# Shaping a minibinder for a Vagococcus acetyltransferase

How can a small protein cover a surface where oily side chains sit among charges and exposed backbone? This site on a Vagococcus acetyltransferase poses that problem: burying nonpolar groups is favorable, but polar groups that lose their water need new partners.

Target sequence: MKRATKEQGNQIFELYKTLINSQANLEPYFFKEAEQTKKFIKEMIMDELSDFLIVEEGNHVLGFLAIREVTSPEYPMFRKRKSAYILDLVVLPSQRRMGYAKELLESAISWQEERKLEYLELCVLSSNKEAQKLYESIGFEPFSHQMILKN

The starting binder has 70 residues, with two helices joined by a loop.

Starting sequence: MSKKERLKAEMKELKRIMRVQKEQIRAVLKHAPFAIGMAGMYYQREYRLLMTVYAMAQMDYAQAKEEYNA

This is the structural model for those sequences.
């Protein structure tokens, strides 16, 4: 399991362009092309409760998985839980189908286990069928659905 | 335990809850203003949830205080 350093922040920034543009192409009704902020990337790297997990070759970052620790809201109706939330997952388009996304997800499981977090959670667009199949192959199951009616 | 003792204990527990809720909100605000895309949507939803339970705790506290002083 490899964790990003501040020196790799610009490579993560460039990878984010691929991810955000891909999401805009999948759901153009809701999303446009955009850039992730460098401030967000830097703060995530520095925060003890979060990481970018990476796959690299030499000094080149080929993909990342953004992950954070989550504690359930403090209020009597919520059971006390700690979990790992996967914010984003991306692999360079030229490096896809090489097993890197699965490697990153296995790293996320290791990250979760080291922190003694109870489960993993993520959100995936319903139109992203390839990602859904990958997550199901790891053992993810749907928890809830956000439904939309475009009249 | 008397009614006043129960209400005083409830008010104390709600103050503890609100302190933790403030820390949870601060942790989200470290990232929420700077996150774009799906990460941004995650932080916006988390922020709204945390603010909601904070408002609920404030209302519960106000009710317990009113009853305690009645």
């Amino acid at each position: 399991m490899k964790r990003a350093t501040k020196e790799q922040g610009n490579q993560i920034f460039e990878l984010y362009k691929t991810l955000i543009n891909s999401q805009a192409n999948l759901e153009p009704y809701f999303f446009k092309e955009a850039e992730q902020t460098k401030k967000f990337i830097k703060e995530m790297i520095m925060d003890e409760l979060s990481d970018f997990l990476i796959v690299e070759e030499g000094n080149h970052v080929l993909g990342f998985l953004a992950i954070r620790e989550v504690t359930s809201p403090e209020y009597p109706m919520f059971r006390k839980r700690k979990s790992a939330y996967i914010l984003d997952l991306v692999v360079l388009p030229s490096q896809r189908r090489m097993g890197y996304a699965k490697e990153l997800l296995e790293s996320a499981i290791s990250w979760q286990e080291e922190r003694k977090l109870e489960y993993l959670e993520l959100c995936v667009l319903s139109s992203n069928k390839e990602a859904q199949k990958l997550y199901e192959s790891i053992g993810f199951e749907p928890f809830s659905h956000q439904m939309i009616l475009k009249n | 335990m008397s009614k006043k003792e129960r209400l005083k204990a409830e008010m104390k527990e709600l103050k503890r809850i609100m302190r933790v809720q403030k820390e949870q909100i601060r942790a989200v605000l470290k990232h929420a203003p700077f996150a774009i895309g799906m990460a941004g949507m995650y932080y916006q939803r988390e922020y709204r949830l945390l603010m909601t339970v904070y408002a609920m705790a404030q209302m519960d506290y106000a009710q317990a205080k009113e009853e305690y002083n009645a």

Every structure and outcome here is computed, with variants judged by their predicted interfaces and not by experiment. Each variant is made from the best design so far and compared with it, and substitutions always refer to the binder.

## Variant 1

Problem: What follows from combining F34->V in the loop with Y43->E and A57->V in helix 2?

Solution: The modelled interface deteriorates sharply. Binder E43 forms a salt bridge with target R68 but gives up the tyrosine's packing against target F40, R68 and L87. Binder V34 loses a backbone hydrogen bond to target T37, while V57 still meets target Y75. Removing two aromatic rings probably costs more than the charge pair returns.

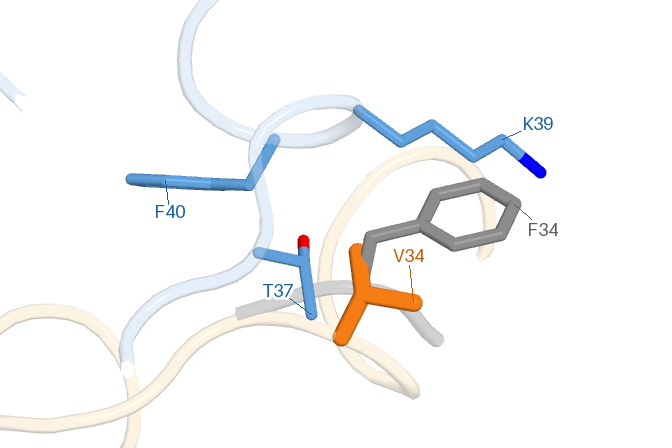
F34->V is shown with target T37, K39 and F40, the old side chain in gray, the new in orange and the target residues in blue. Dashes in these pictures mark polar contacts in a single prediction; the description keeps to bonds found in a majority of the models.

## Variant 2

Problem: How does the design fare with I36->Y in the loop and Y43->D and M56->I in helix 2?

Solution: Again the modelled interface deteriorates greatly. Binder Y36 adds contact with target A34, and I56 stays against target Y75. Binder D43 pairs with target R68 but no longer covers target F40 and L87. That lost cover is a plausible cause, although the three substitutions cannot be separated.

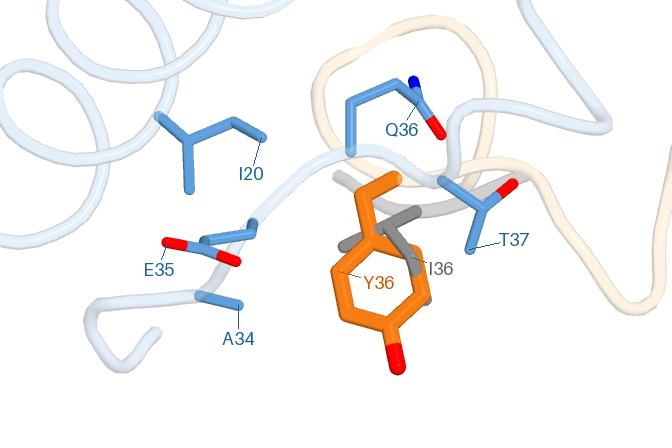
I36->Y is shown with target I20, A34, E35, Q36 and T37.

## Variant 3

Problem: What does R45->G, in helix 2, do alone?

Solution: The modelled interface is essentially unchanged. Neither residue makes a lasting contact with the target, which may explain why this side chain is dispensable. The substitution is not kept.

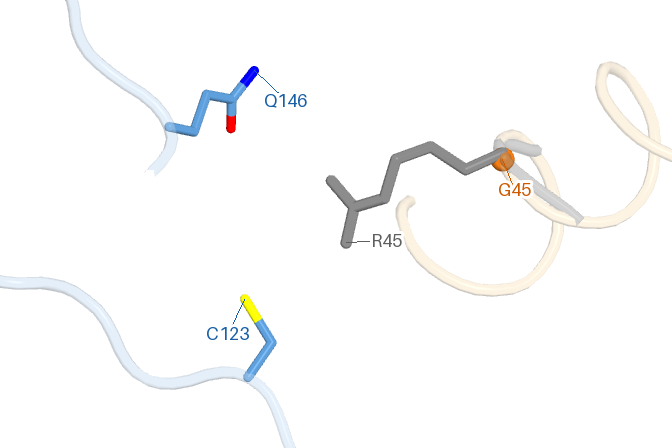
R45->G is shown with target C123 and Q146.

## Variant 4

Problem: What happens when I36->A in the loop joins M56->F and A57->I in helix 2?

Solution: The modelled interface deteriorates markedly. Binder A36 keeps its backbone hydrogen bond to target Q36, and F56 still lies against target Y75. However, binder I57 only grazes that tyrosine, and binder D60 loses its hydrogen bond to it. The bulkier pair may disturb the fit around target Y75.

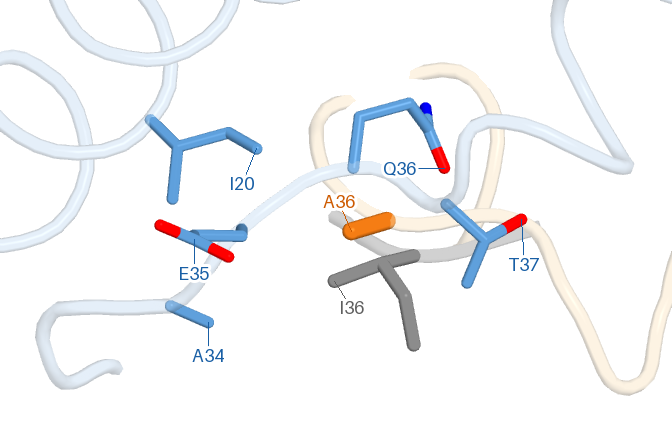
I36->A appears beside target I20, A34, E35, Q36 and T37.

## Variant 5

Problem: What is the effect of M38->I, at the start of helix 2?

Solution: The modelled interface holds steady. Isoleucine keeps contact with target L125, leaves target C123, and meets target Q23 and F31. One hydrophobic arrangement seems to be worth about as much as the other, and methionine stays.

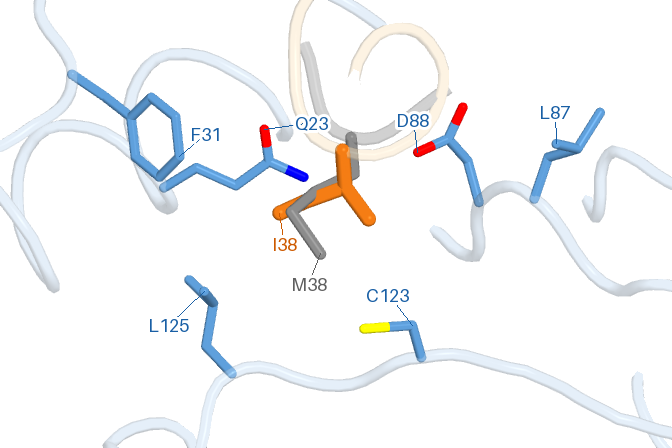
M38->I appears among target Q23, F31, C123 and L125.

## Variant 6

Problem: How do K30->L in helix 1 and Y42->M and Y43->Q in helix 2 act together?

Solution: The modelled interface deteriorates severely. Binder residue 30 is marginal to the interface before and after. Binder M42 still packs against target Y85 and L87 but loses the hydrogen bond to target R68, and binder Q43 only brushes target F40, R68 and L87. Flexible chains appear to be poor replacements for these broad rings.

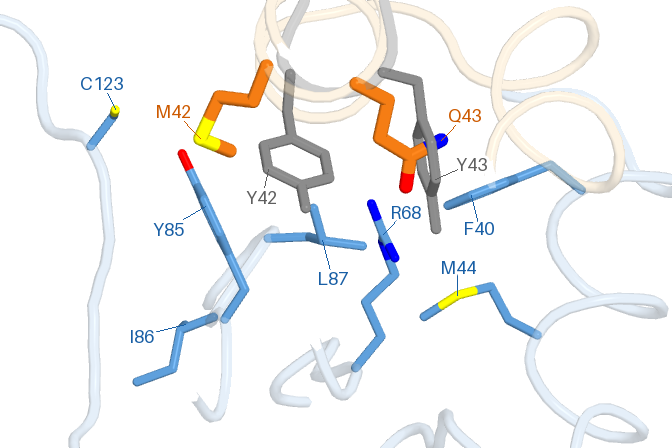
Y42->M and Y43->Q are drawn with target F40, R68, Y85, L87 and C123.

## Variant 7

Problem: What comes of Q24->N, which shortens a helix 1 side chain by one carbon?

Solution: The modelled interface deteriorates. Glutamine hydrogen-bonds to the backbone of target S72 and E74 and rests on target P73, whereas asparagine hardly reaches E74. Both carry an amide, so reach is the likely difference: backbone groups have little freedom to move toward a shorter partner.

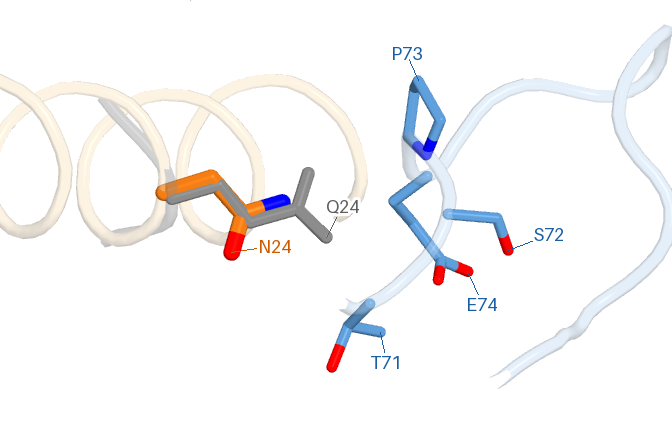
Q24->N is shown with target T71, S72, P73 and E74.

## Variant 8

Problem: How does the design respond to the charge reversal E46->R in helix 2?

Solution: The modelled interface improves. Glutamate has no stable target partner, but arginine hydrogen-bonds to the backbone of target T71. Its length and ability to donate hydrogen bonds probably explain the gain, which comes even though binder Y42 loses its bond to target R68. E46->R is carried forward in the best design so far.

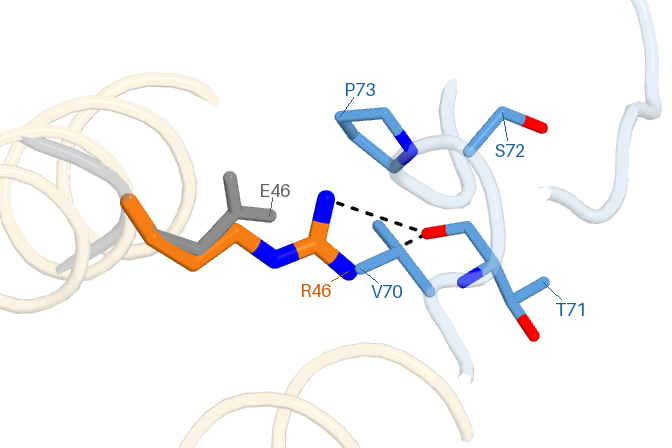
E46->R is shown with target V70, T71, S72 and P73.

## Variant 9

Problem: What results from Y42->H, L49->I and A57->L, all in helix 2?

Solution: Together they make the modelled interface deteriorate. Binder H42 hydrogen-bonds to target R68, but I49 loses target F78 and L57 only skims target Y75. The salt bridge from binder R16 to target E74 also disappears. A looser fit along this target loop may outweigh the new bond.

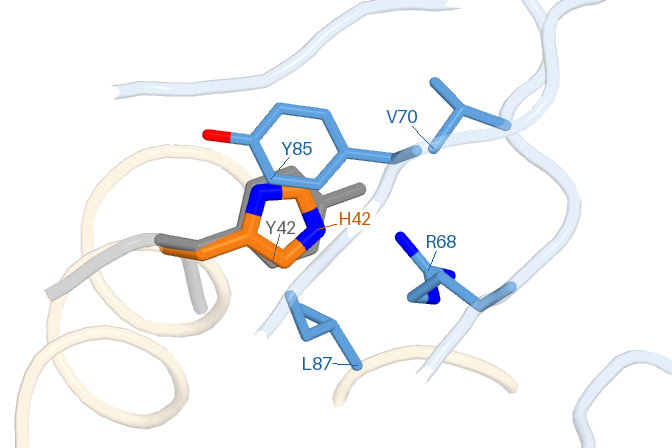
Y42->H appears beside target R68, V70, Y85 and L87.

## Variant 10

Problem: What does the smaller side chain of L49->V do in helix 2?

Solution: Little changes in the quality of the modelled interface. Valine keeps contact with target P73 and loses target F78, suggesting that this position need not touch both. The same loss is therefore unlikely to explain variant 9 by itself. Leucine stays.

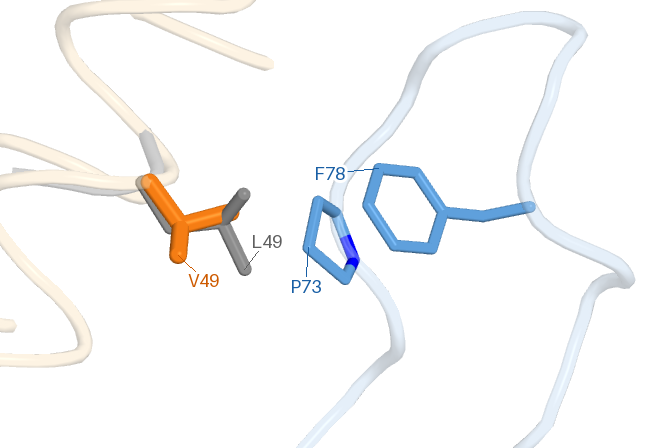
L49->V is drawn with target P73 and F78.

## Variant 11

Problem: Where do A35->P in the loop and Y43->F and R46->L in helix 2 lead?

Solution: The modelled interface deteriorates. Binder P35 still touches target F40, and F43 preserves the ring's packing. Yet phenylalanine lacks the hydroxyl that bonds to target R68, and leucine cannot replace arginine's bond to target T71. These polar losses are reasonable suspects, the latter in keeping with variant 8.

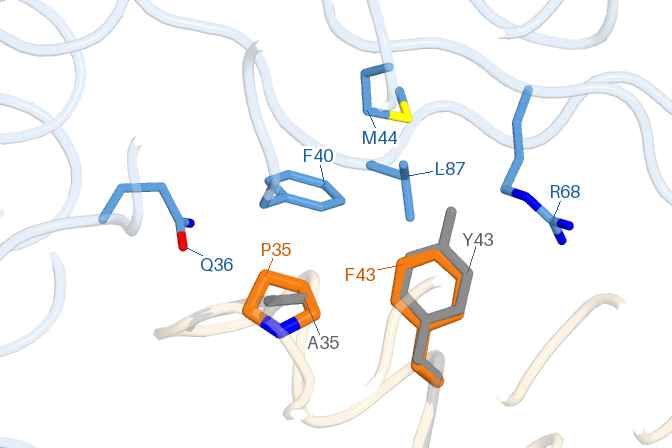
Y43->F and A35->P are shown with target Q36, F40, M44, R68 and L87.

## Variant 12

Problem: What is the net effect of K30->R in helix 1 with Y43->F and L50->K in helix 2?

Solution: The modelled interface deteriorates steeply. Binder R30 gains salt bridges with target E43 and D47, and K50 trades packing against target P73 for a hydrogen bond to the backbone of target T71. Binder F43 loses the bond to target R68, and binder Q24 loses part of its hold on the target loop. The new polar contacts apparently cannot make up for these losses.

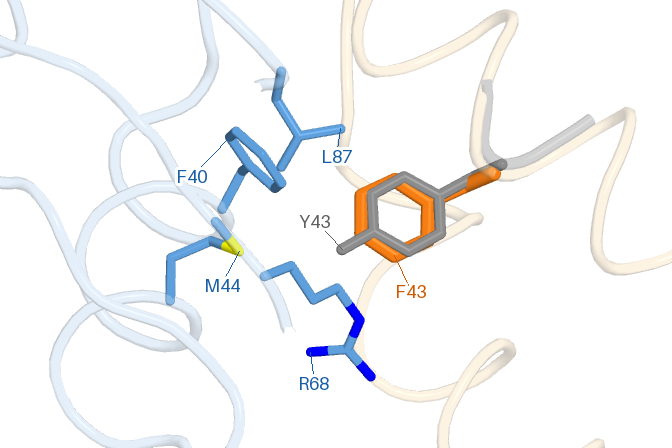
Y43->F appears among target F40, M44, R68 and L87.

## Variant 13

Problem: What happens with H31->F in helix 1, I36->Y in the loop and E66->A in helix 2?

Solution: The modelled interface improves, and all three substitutions enter the best design so far. Binder F31 loses histidine's hydrogen bond to target D47 but still packs against target F40, E43, M44 and D47, while binder K30 now forms a salt bridge with that aspartate. Binder Y36 adds packing against target A34 and T37, and residue 66 has no lasting target contact either way.

A more hydrophobic ring beside target F40 and M44, along with broader loop contact, could explain the gain. No substitution is isolated, however, and I36->Y also occurs in variant 2, which fares far worse than its parent.

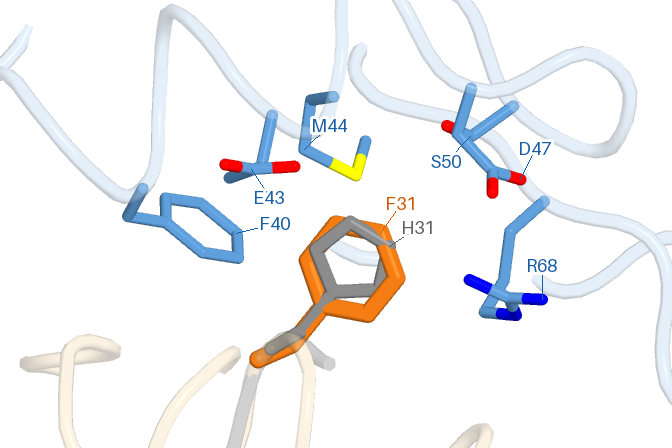
H31->F is shown with target F40, E43, M44 and D47.

## Variant 14

Problem: How do A27->E in helix 1, F34->D in the loop and V53->I in helix 2 combine?

Solution: With this set, the modelled interface deteriorates. Binder E27 and D34 form salt bridges with target R68 and K39 respectively, and I53 adds contact with target P73. But binder E27 also sits near the negative charge of target D47. That repulsion, or the cost of placing a carboxylate where a ring lay against target F40, may outweigh the new pairs.

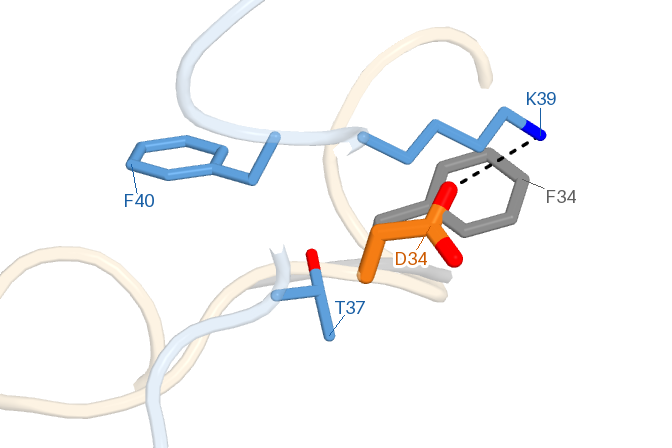
F34->D is drawn with target T37, K39 and F40.

## Variant 15

Problem: What does the aromatic ring of L49->F do in helix 2?

Solution: The modelled interface deteriorates. Phenylalanine touches target P73 and F78 just as leucine does, and contacts are even gained elsewhere, so the contacts do not explain this result.

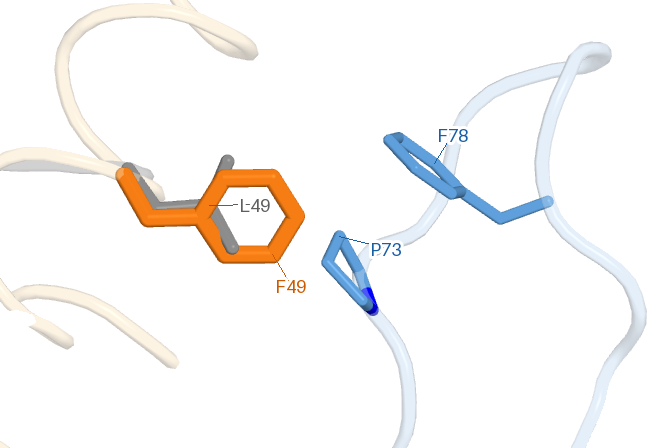
L49->F appears beside target P73 and F78.

## Variant 16

Problem: What follows from M38->H, A39->E and Y43->F, early in helix 2?

Solution: Here too the modelled interface deteriorates. Binder H38 replaces methionine's packing with hydrogen bonds to target Q23 and the backbone of target C123. Binder E39 bonds to target Q36 but brings its charge close to target D88, and F43 again lacks the bond to target R68. An acid lodged beside another acid and against target F40 and L87 is plausibly part of the cost.

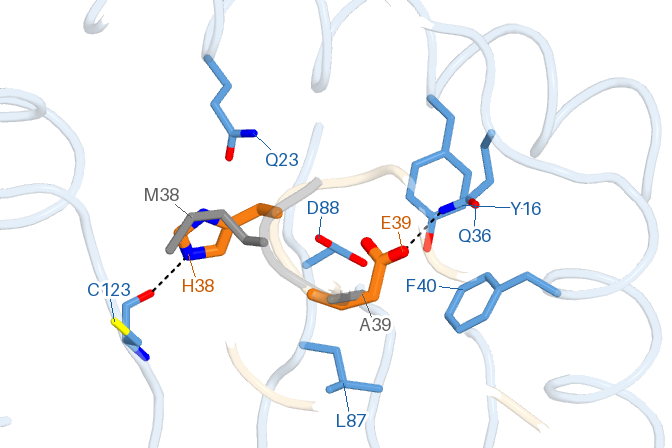
M38->H and A39->E are shown with target Q23, Q36, F40, L87, D88 and C123.

## Variant 17

Problem: How does A64->V, late in helix 2, affect the design?

Solution: The modelled interface stays about the same. Neither side chain has a steady target partner, so the position is probably too remote to matter. Alanine stays.

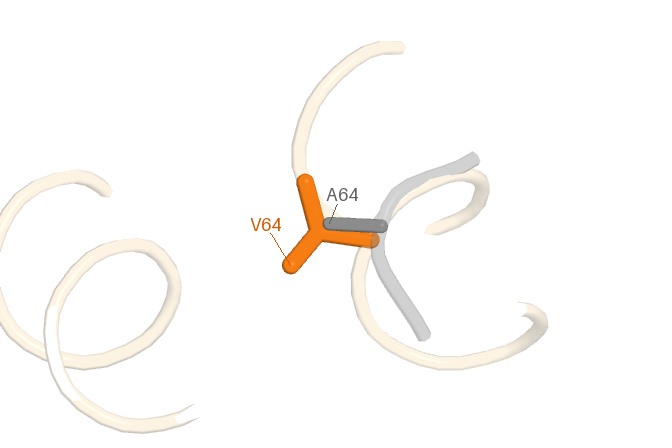
A64->V is shown with no target residue near enough to draw.

## What this target wants from a binder

The best design overall is variant 13, which carries H31->F, I36->Y, E46->R and E66->A. Its modelled interface improves on the starting one and is predicted with confidence.

Final sequence: MSKKERLKAEMKELKRIMRVQKEQIRAVLKFAPFAYGMAGMYYQRRYRLLMTVYAMAQMDYAQAKAEYNA

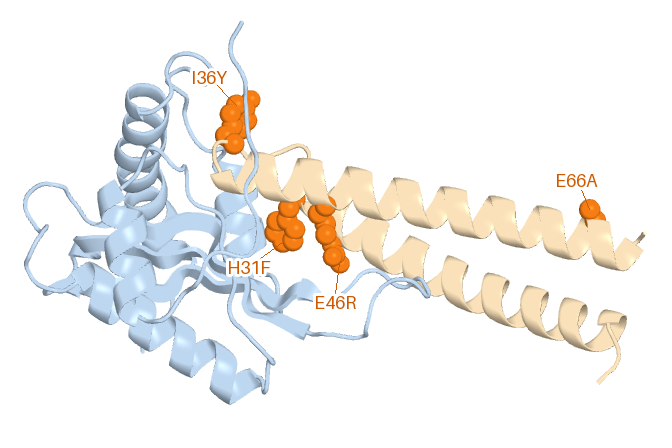
The final complex shows the target in pale blue and the binder in pale orange, with side chains that differ from the start as orange spheres.

Around target F40, M44 and L87, the predictions favor aromatic cover from binder F31, F34, Y42 and Y43, with a small, uncharged A39 among them and Y36 against target A34, Q36 and T37. Binder Y43 combines packing with a hydrogen bond to target R68. Every variant replacing it deteriorates, though none changes it alone. Position 38 accepts methionine or isoleucine.

Along target T71 to F78, the predictions favor long hydrogen-bonding side chains that reach the backbone, namely binder Q24 and R46, each supported by a single substitution. Beside them, they favor leucine or valine at binder position 49 over phenylalanine. Alanine appears to suit position 57 against target Y75, although larger residues there are tested only in combinations.

The predictions argue against shortening binder Q24, placing acids near target D47 or D88, and trading aromatic packing for salt bridges. At this site, a new polar contact seems most useful when it leaves the existing nonpolar cover in place.